# A Helical Minibinder Against Formiminotetrahydrofolate Cyclodeaminase

One arginine stands out on this target: in the starting complex it touches the binder through backbone hydrogen bonds, side-chain packing and a salt bridge. It belongs to a helical surface of formiminotetrahydrofolate cyclodeaminase from the Rhizobium/Agrobacterium group, here paired with a 63-residue minibinder.

Target sequence: MDLQDIDLKTMLAQIGRASPSISGSTAALVAGQLGIAMARMAFEVSHKRGSDTELVTERLDFLLAQIKKATEDDRVASMALIEAYHQNSSAADRKSVLIDATRAPLAAAHLLVELLELLDGDASKVASDVASDFDGGVELISAAFAAVMMAVESNLRDDDAQLIRARTQSSQSSLSVRAERTIQRLRQDRSK

Starting binder: MSTRFSWGQIYSALEDAFLKAEDEDAYDAAKERKEELLKAAGDNPEQRELIKETFEEFMSSNR

This is the structural model for those sequences.
Amino acid sequence: MDLQDIDLKTMLAQIGRASPSISGSTAALVAGQLGIAMARMAFEVSHKRGSDTELVTERLDFLLAQIKKATEDDRVASMALIEAYHQNSSAADRKSVLIDATRAPLAAAHLLVELLELLDGDASKVASDVASDFDGGVELISAAFAAVMMAVESNLRDDDAQLIRARTQSSQSSLSVRAERTIQRLRQDRSK
Amino acid sequence: MSTRFSWGQIYSALEDAFLKAEDEDAYDAAKERKEELLKAAGDNPEQRELIKETFEEFMSSNR
């Protein structure tokens, strides 16, 4: 069953337990999608106020579709890793699953940073009476990014993750720099 | 009908191929993935340029 087919009550029950069927990184990405919806609301209201937001909304919808897919990919990969640890799988078998479980949240992180950069570029178009919805959306997306990068770091503490760490280090550094800079700009504009 | 990609999708696809390949094949796997993305994008010049630019950034960052 896809995440989009699960009601909120069921999703909370599948996360908040000792043997979850939805991982923490996947749950964080769902929260990020709610943040995207809040930013979308802000642009839609601003459009009704006369702001030229149709292009940013179209781009946001395109990225959201990709983030939804990345969220499902993360669910599959993170559950496979959890199962591999529960099965006490060999180091060789665990390595393949660990690659997928590291790549999936990184893929989501790339999309979240691209989304944050889109929001930063169009933040001035947001009407003042929905600024709090836009700002709240930014915070949820930022929290989703932080949480998926925490999942990456957690997976890379595995003794068998040395090559994975080496091959993803450039991506992790670039994403962190871009995210920090973009989020800082969005927060500074908020205070003005 | 051609497929449209964001920058983040392209980078992630290249990284996926790079990460899953054996050490000696990793850069070639990324190059092969670039060609697959170009094929999927078809004759869309904006998409082809985005894929090429993203690939150059990927290769530069992972040298």

All structures and binding changes are computed predictions, not measurements. Each design is built on, and compared with, the best one so far, called the template.

The binder's first helix runs across the site. Its beginning meets the target's Gln66 and Glu114, its middle crosses Ala107 and His110, and its end reaches Ile99, Arg103 and that prominent arginine, Arg167. Mutations always refer to binder residues.

## The first helix and its flanking loops

Glu15Tyr is predicted to bind worse. The glutamate hydrogen-bonds to the target's His110 and Ser171. Tyrosine keeps the Ser171 bond but exchanges His110 for packing against Arg103, Leu106 and Thr168. The binder shifts, and its residues 6 to 8 lose their hydrogen bonds to the target's Glu114. The ring seems to gain local contact at the expense of a distant anchor.

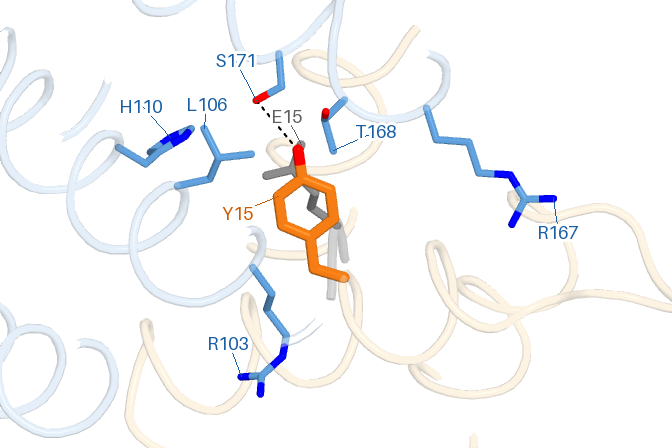
Glu15Tyr near target Arg103, His110 and Ser171, with the old side chain gray, the new one orange and target residues blue. The close-ups each come from a single predicted structure, whose polar contacts are dashed; the text goes by what most predictions agree on, which may be fewer bonds.

Glu22Asp is predicted to be harmless. Either acid only grazes the target's Arg167, so shortening this loop side chain probably matters little, although binder Asp23 stops packing against the target's Leu163. The template is unchanged.

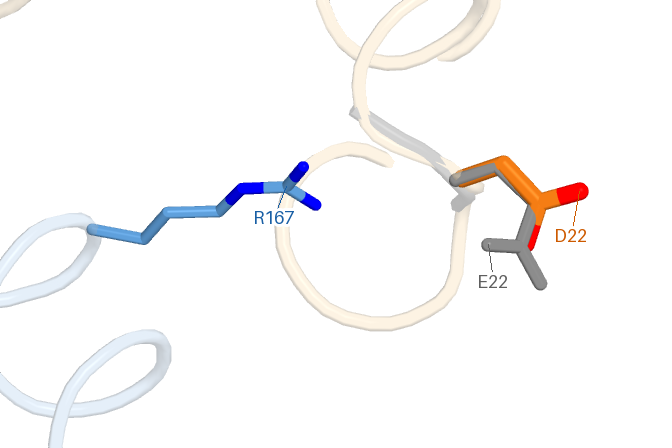
Glu22Asp beside target Arg167.

Gln9Glu also leaves predicted affinity about the same and is not adopted. Glutamate has nearly the shape of glutamine, and it preserves both the packing and the hydrogen bond with the target's Gln66.

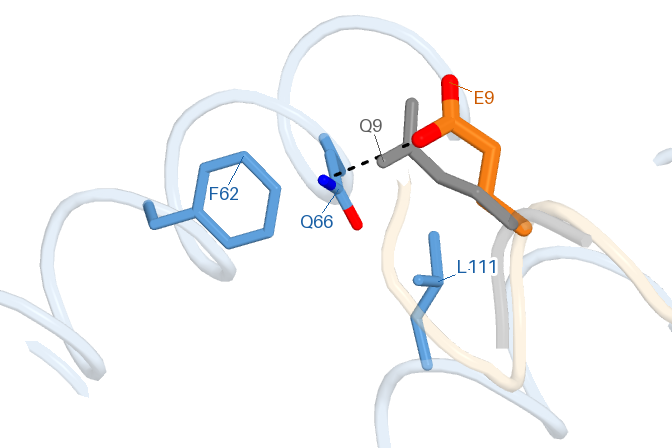
Gln9Glu with target Phe62, Gln66 and Leu111.

With Phe5Leu, the modelled interface deteriorates. The phenylalanine merely brushes the target's Phe62, leucine makes no lasting contact, and binder Asp23 again leaves Leu163. These small changes do not readily explain the result.

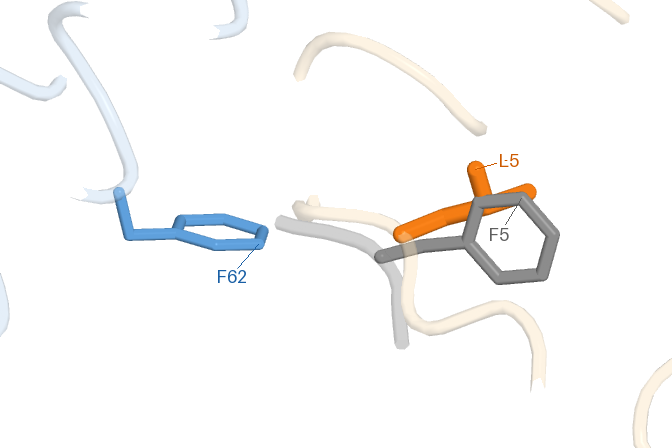
Phe5Leu near target Phe62.

Asp16Asn+Ala21Val is expected to reduce affinity. Asparagine still lies against the target's Arg103 but lacks the charge for aspartate's salt bridge. Valine retains alanine's backbone hydrogen bond to Arg167. Nearby, binder residues 22 and 23 gain backbone bonds to Arg167, while the salt bridges from Lys20 to the target's Asp100 and from Asp23 to Arg167 disappear. Weaker charge pairing is a plausible cause, though the mutations cannot be judged separately.

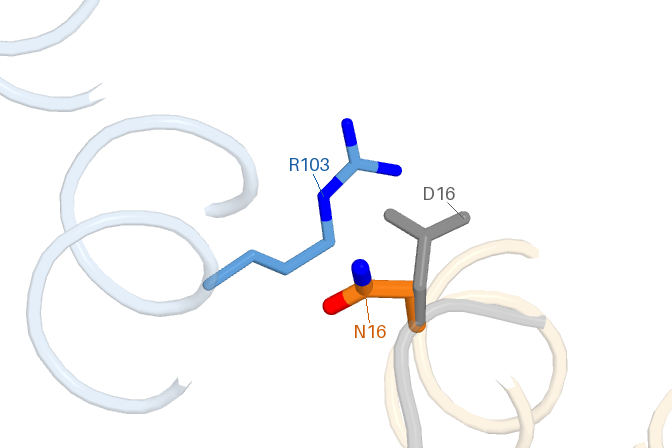
Asp16Asn against target Arg103.

The predicted effect of Lys20Phe is strongly negative. Lysine lays its hydrocarbon stem on the target's Ile99 and pairs its charged tip with Asp100, despite the positive Arg103 nearby. Phenylalanine could imitate only the nonpolar part, which may be why no reliable binding arrangement emerges.

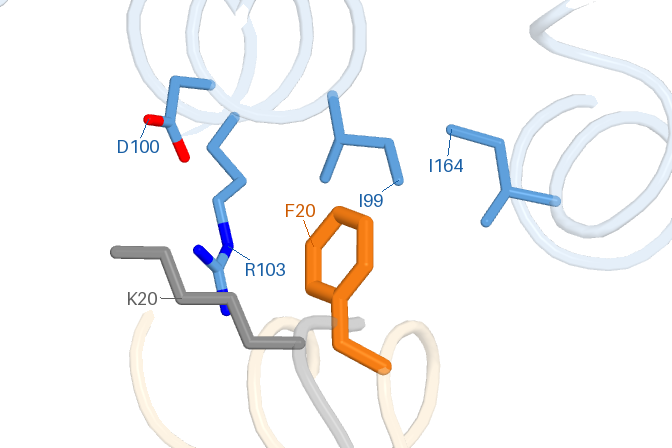
Lys20Phe among target Ile99, Asp100, Arg103 and Ile164.

## The helix face at Ala107 and His110

Ser12Asn+Phe18Trp is predicted to bind worse. In the template, the small serine rests on the target's Ala107, and Phe18 both packs against Arg167 and hydrogen-bonds to it through the backbone. Both replacements are larger, so crowding is possible at either place, but the modelled complex is too uncertain to show it.

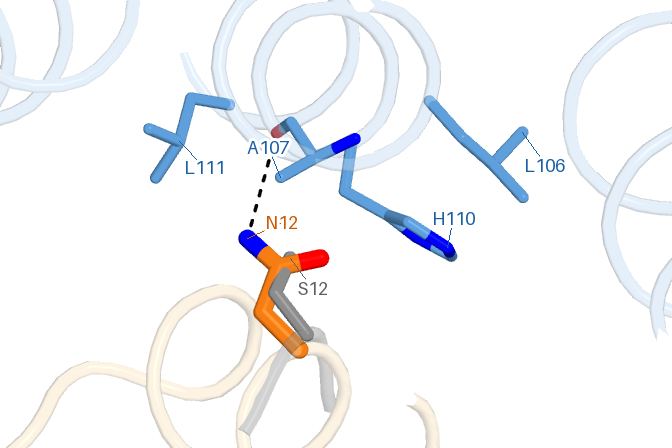
Ser12Asn with target Leu106, Ala107, His110 and Leu111.

Tyr11Trp+Leu19Ile is expected to lower affinity. Tryptophan keeps tyrosine's packing on the target's His110 and adds hydrogen bonds to His110 and Ser171. Isoleucine preserves leucine's contacts with Ile99, Ile164 and Thr168 but no longer reaches Arg103 or Arg167. Branching closer to the backbone may fill this patch less well, though either mutation could be responsible.

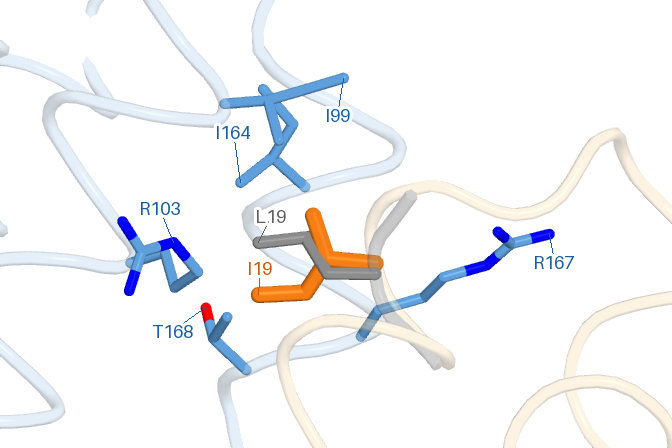
Leu19Ile among target Ile99, Arg103, Ile164, Arg167 and Thr168.

Ser12Val is predicted to be very harmful, and the binder can no longer be placed with confidence. Valine might seem a natural partner for the target's Ala107, but it is bulkier than serine. Together with the asparagine design, this suggests that the helices approach too closely here to admit a larger side chain.

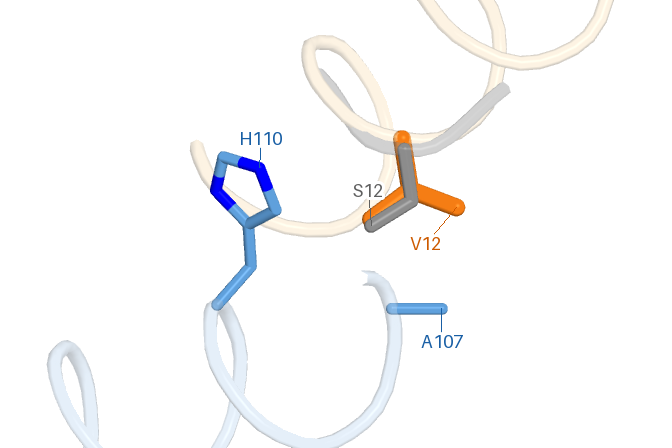
Ser12Val facing target Ala107 and His110.

## The rim and its polar contacts

With Trp7Arg, the modelled interface improves, and this design becomes the template. Arginine keeps the backbone hydrogen bond to the target's Glu114 and gives up tryptophan's packing on Arg178, while binder Asp23 loses contact with Leu163. No new contact explains the gain. A positive side chain may simply suit the acidic neighborhood of Glu114 and Glu117.

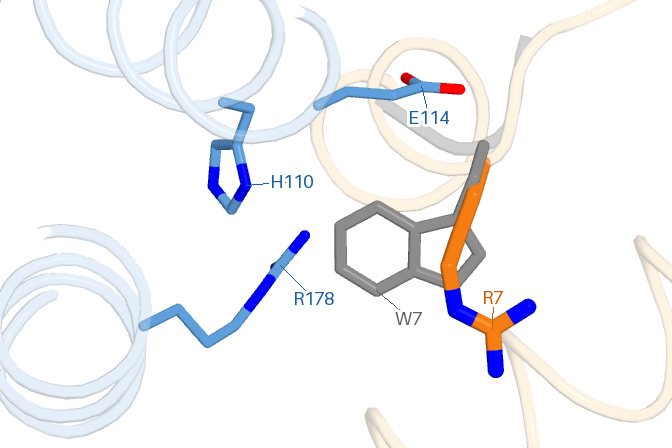
Trp7Arg with target His110, Glu114 and Arg178.

Glu15Gln+Asp16Asn is expected to reduce affinity sharply, and no dependable complex is obtained. The amides resemble the acids in size but remove their charge. That rules out Asp16's salt bridge to the target's Arg103 and may weaken the bonds that Glu15 makes to His110 and Ser171. Both designs containing Asn16 fare worse, although neither tests it alone.

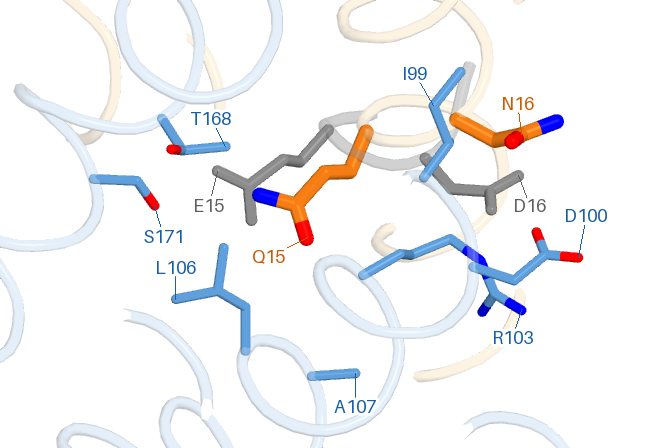
Glu15Gln+Asp16Asn near target Arg103, Leu106 and Ser171.

Ser61Ile is predicted to bind better and is carried forward. In the binder's third helix, serine makes a backbone hydrogen bond to the target's Ser170, whereas isoleucine packs over Ser170 and Ser174. Elsewhere, binder Tyr11 gains packing and a hydrogen bond with Ser171, and Arg7 forms a salt bridge with Glu117, though Leu19 stops packing on Arg167. Small polar residues appear to leave a surface that a nonpolar side chain can usefully cover.

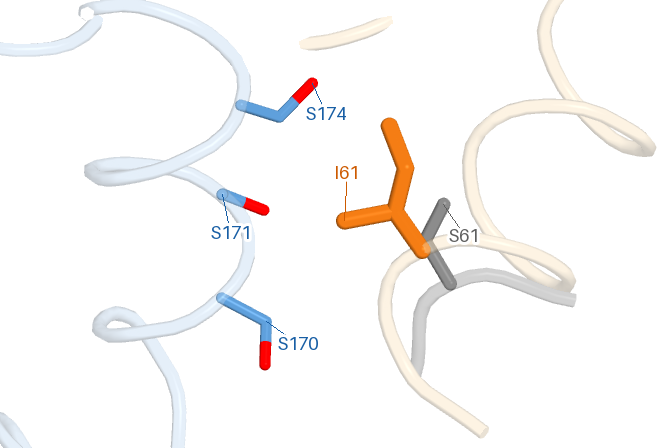
Ser61Ile over target Ser170, Ser171 and Ser174.

The modelled interface deteriorates markedly with Ser6Thr+Asp23Tyr. In this template, Ser6 hydrogen-bonds to the target's Gln66 and Glu114. Threonine keeps only the Glu114 bond and packs on Phe62, which binder Arg4 no longer does. Tyrosine replaces Asp23's salt bridge to Arg167 with a glancing contact. The Arg7 bridge to Glu117 and Leu19's packing on Ile164 also go. Both ends of the interface seem to loosen, and the cost cannot be assigned to one mutation.

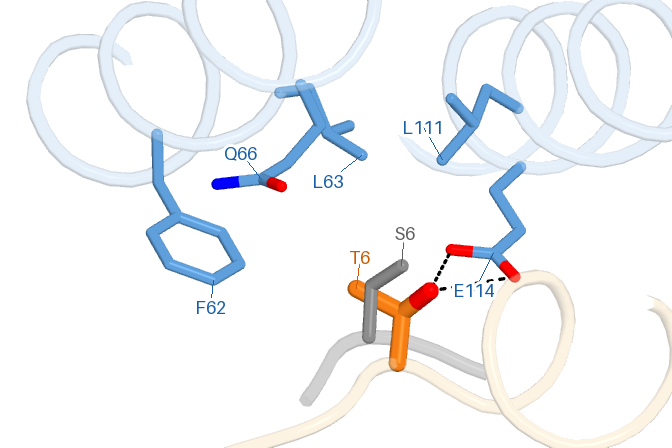
Ser6Thr with target Phe62, Gln66 and Glu114.

## The two ends of the first helix

Lys20Asn+Glu22Trp has a negative predicted effect. The short asparagine scarcely reaches the target's Ile99, on which lysine packs. Tryptophan finds the target's Lys95, whereas glutamate only skims Arg167. Binder Leu19 and Asp23 lose their polar links to Arg167, and Ser6 loses its bond to Glu114. The new peripheral contact apparently does not make up for these losses.

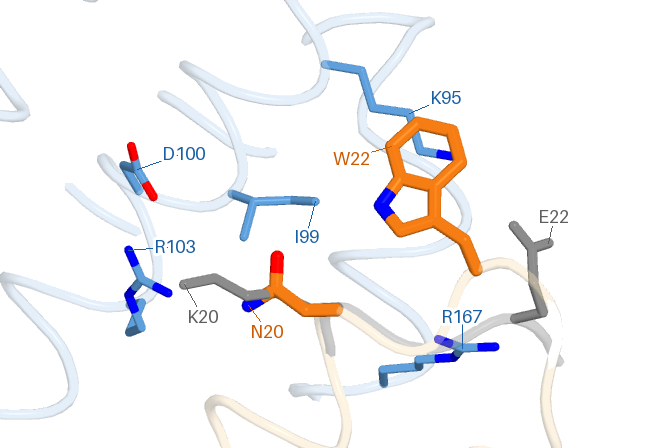
Lys20Asn+Glu22Trp near target Lys95, Ile99 and Arg167.

Gly8Ala+Lys20Arg is expected to enhance affinity, and both mutations enter the template. Alanine keeps glycine's backbone hydrogen bond to the target's Glu114 and adds packing against His110 and Leu111. It also generally favors a helix more than glycine does. Arginine still packs on Ile99 and sits near Arg103, and it restores the Asp100 salt bridge that lysine lacks in the preceding template. Binder Ser6 loses its Glu114 bond. Either mutation, or both, may supply the gain.

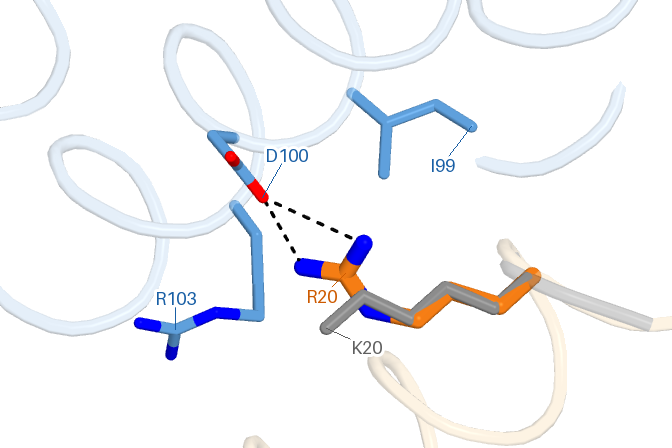
Lys20Arg with target Ile99, Asp100 and Arg103.

Ala8Arg+Gln9Thr is predicted to bind far worse. Arginine still packs on the target's His110 and Leu111, but a salt bridge to Glu114 replaces alanine's backbone bond. The shorter threonine loses glutamine's hold on Gln66. Binder Ser6 also lets go of Gln66, and Tyr11 leaves Ser171. Ser12 now contacts Arg103, while Asp16 approaches the like-charged Asp100. These changes suggest a reseated helix, perhaps from bulk at position 8, lost reach at position 9, or both.

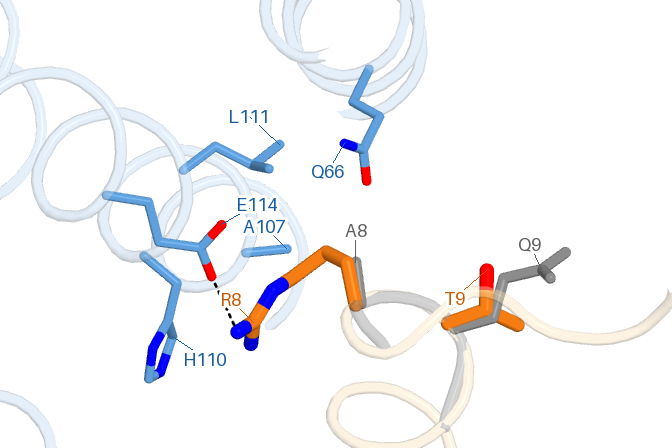
Ala8Arg+Gln9Thr near target Gln66, His110, Leu111 and Glu114, with the old binder laid onto the new pose.

Glu22Asp, tried on this later template, again leaves predicted affinity essentially unchanged and is not kept. Here Glu22 has a backbone hydrogen bond to the target's Arg167, which aspartate barely contacts. That particular bond appears dispensable.

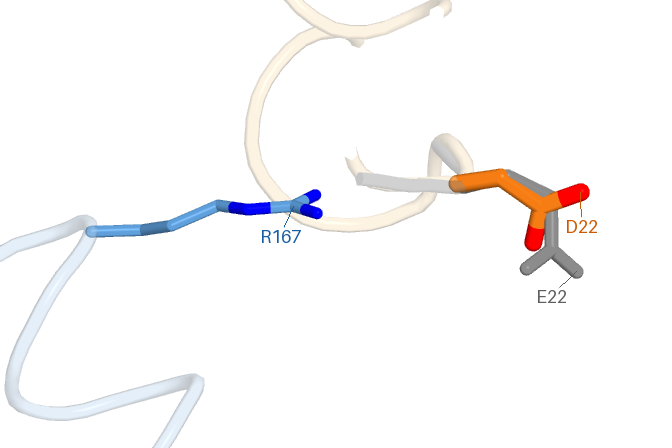
Glu22Asp next to target Arg167.

## The whole interface

The best design overall carries Trp7Arg+Gly8Ala+Lys20Arg+Ser61Ile. It is predicted to bind far better than the starting binder, and its interface is modelled with confidence.

Final binder: MSTRFSRAQIYSALEDAFLRAEDEDAYDAAKERKEELLKAAGDNPEQRELIKETFEEFMSINR

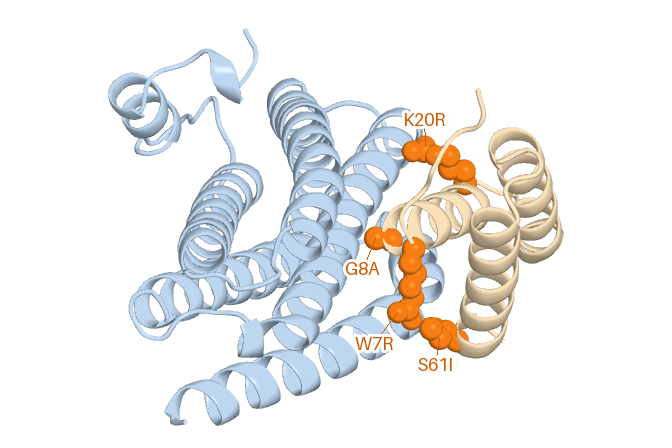
The final complex, with the target pale blue, the binder pale orange and the side chains that differ from the start as orange spheres.

The predictions favor a closely seated helix with small residues on its contact face: serine at binder position 12 against the target's Ala107, and alanine at 8 against His110 and Leu111. Nonpolar packing comes from Leu19 on the target's Ile99, Ile164 and Thr168, and from Ile61 over Ser170 and Ser174.

Around this core, they favor matching charges and polar groups. Binder acids at 15, 16 and 23 meet the target's Ser171, Arg103 and Arg167, respectively, while arginines at 7 and 20 pair with Glu117 and Asp100. Glutamine or glutamate at 9 reaches Gln66, and the backbone at the end of the first helix holds Arg167. Position 22 accepts either acid.

The clearest changes to avoid are extra bulk at position 12, an aromatic ring at 15 or 20, and replacing Phe5 with leucine. Paired mutations also caution against removing the acids at 15, 16 and 23. Throughout, the predictions favor a new contact only when the established anchors largely stay in place.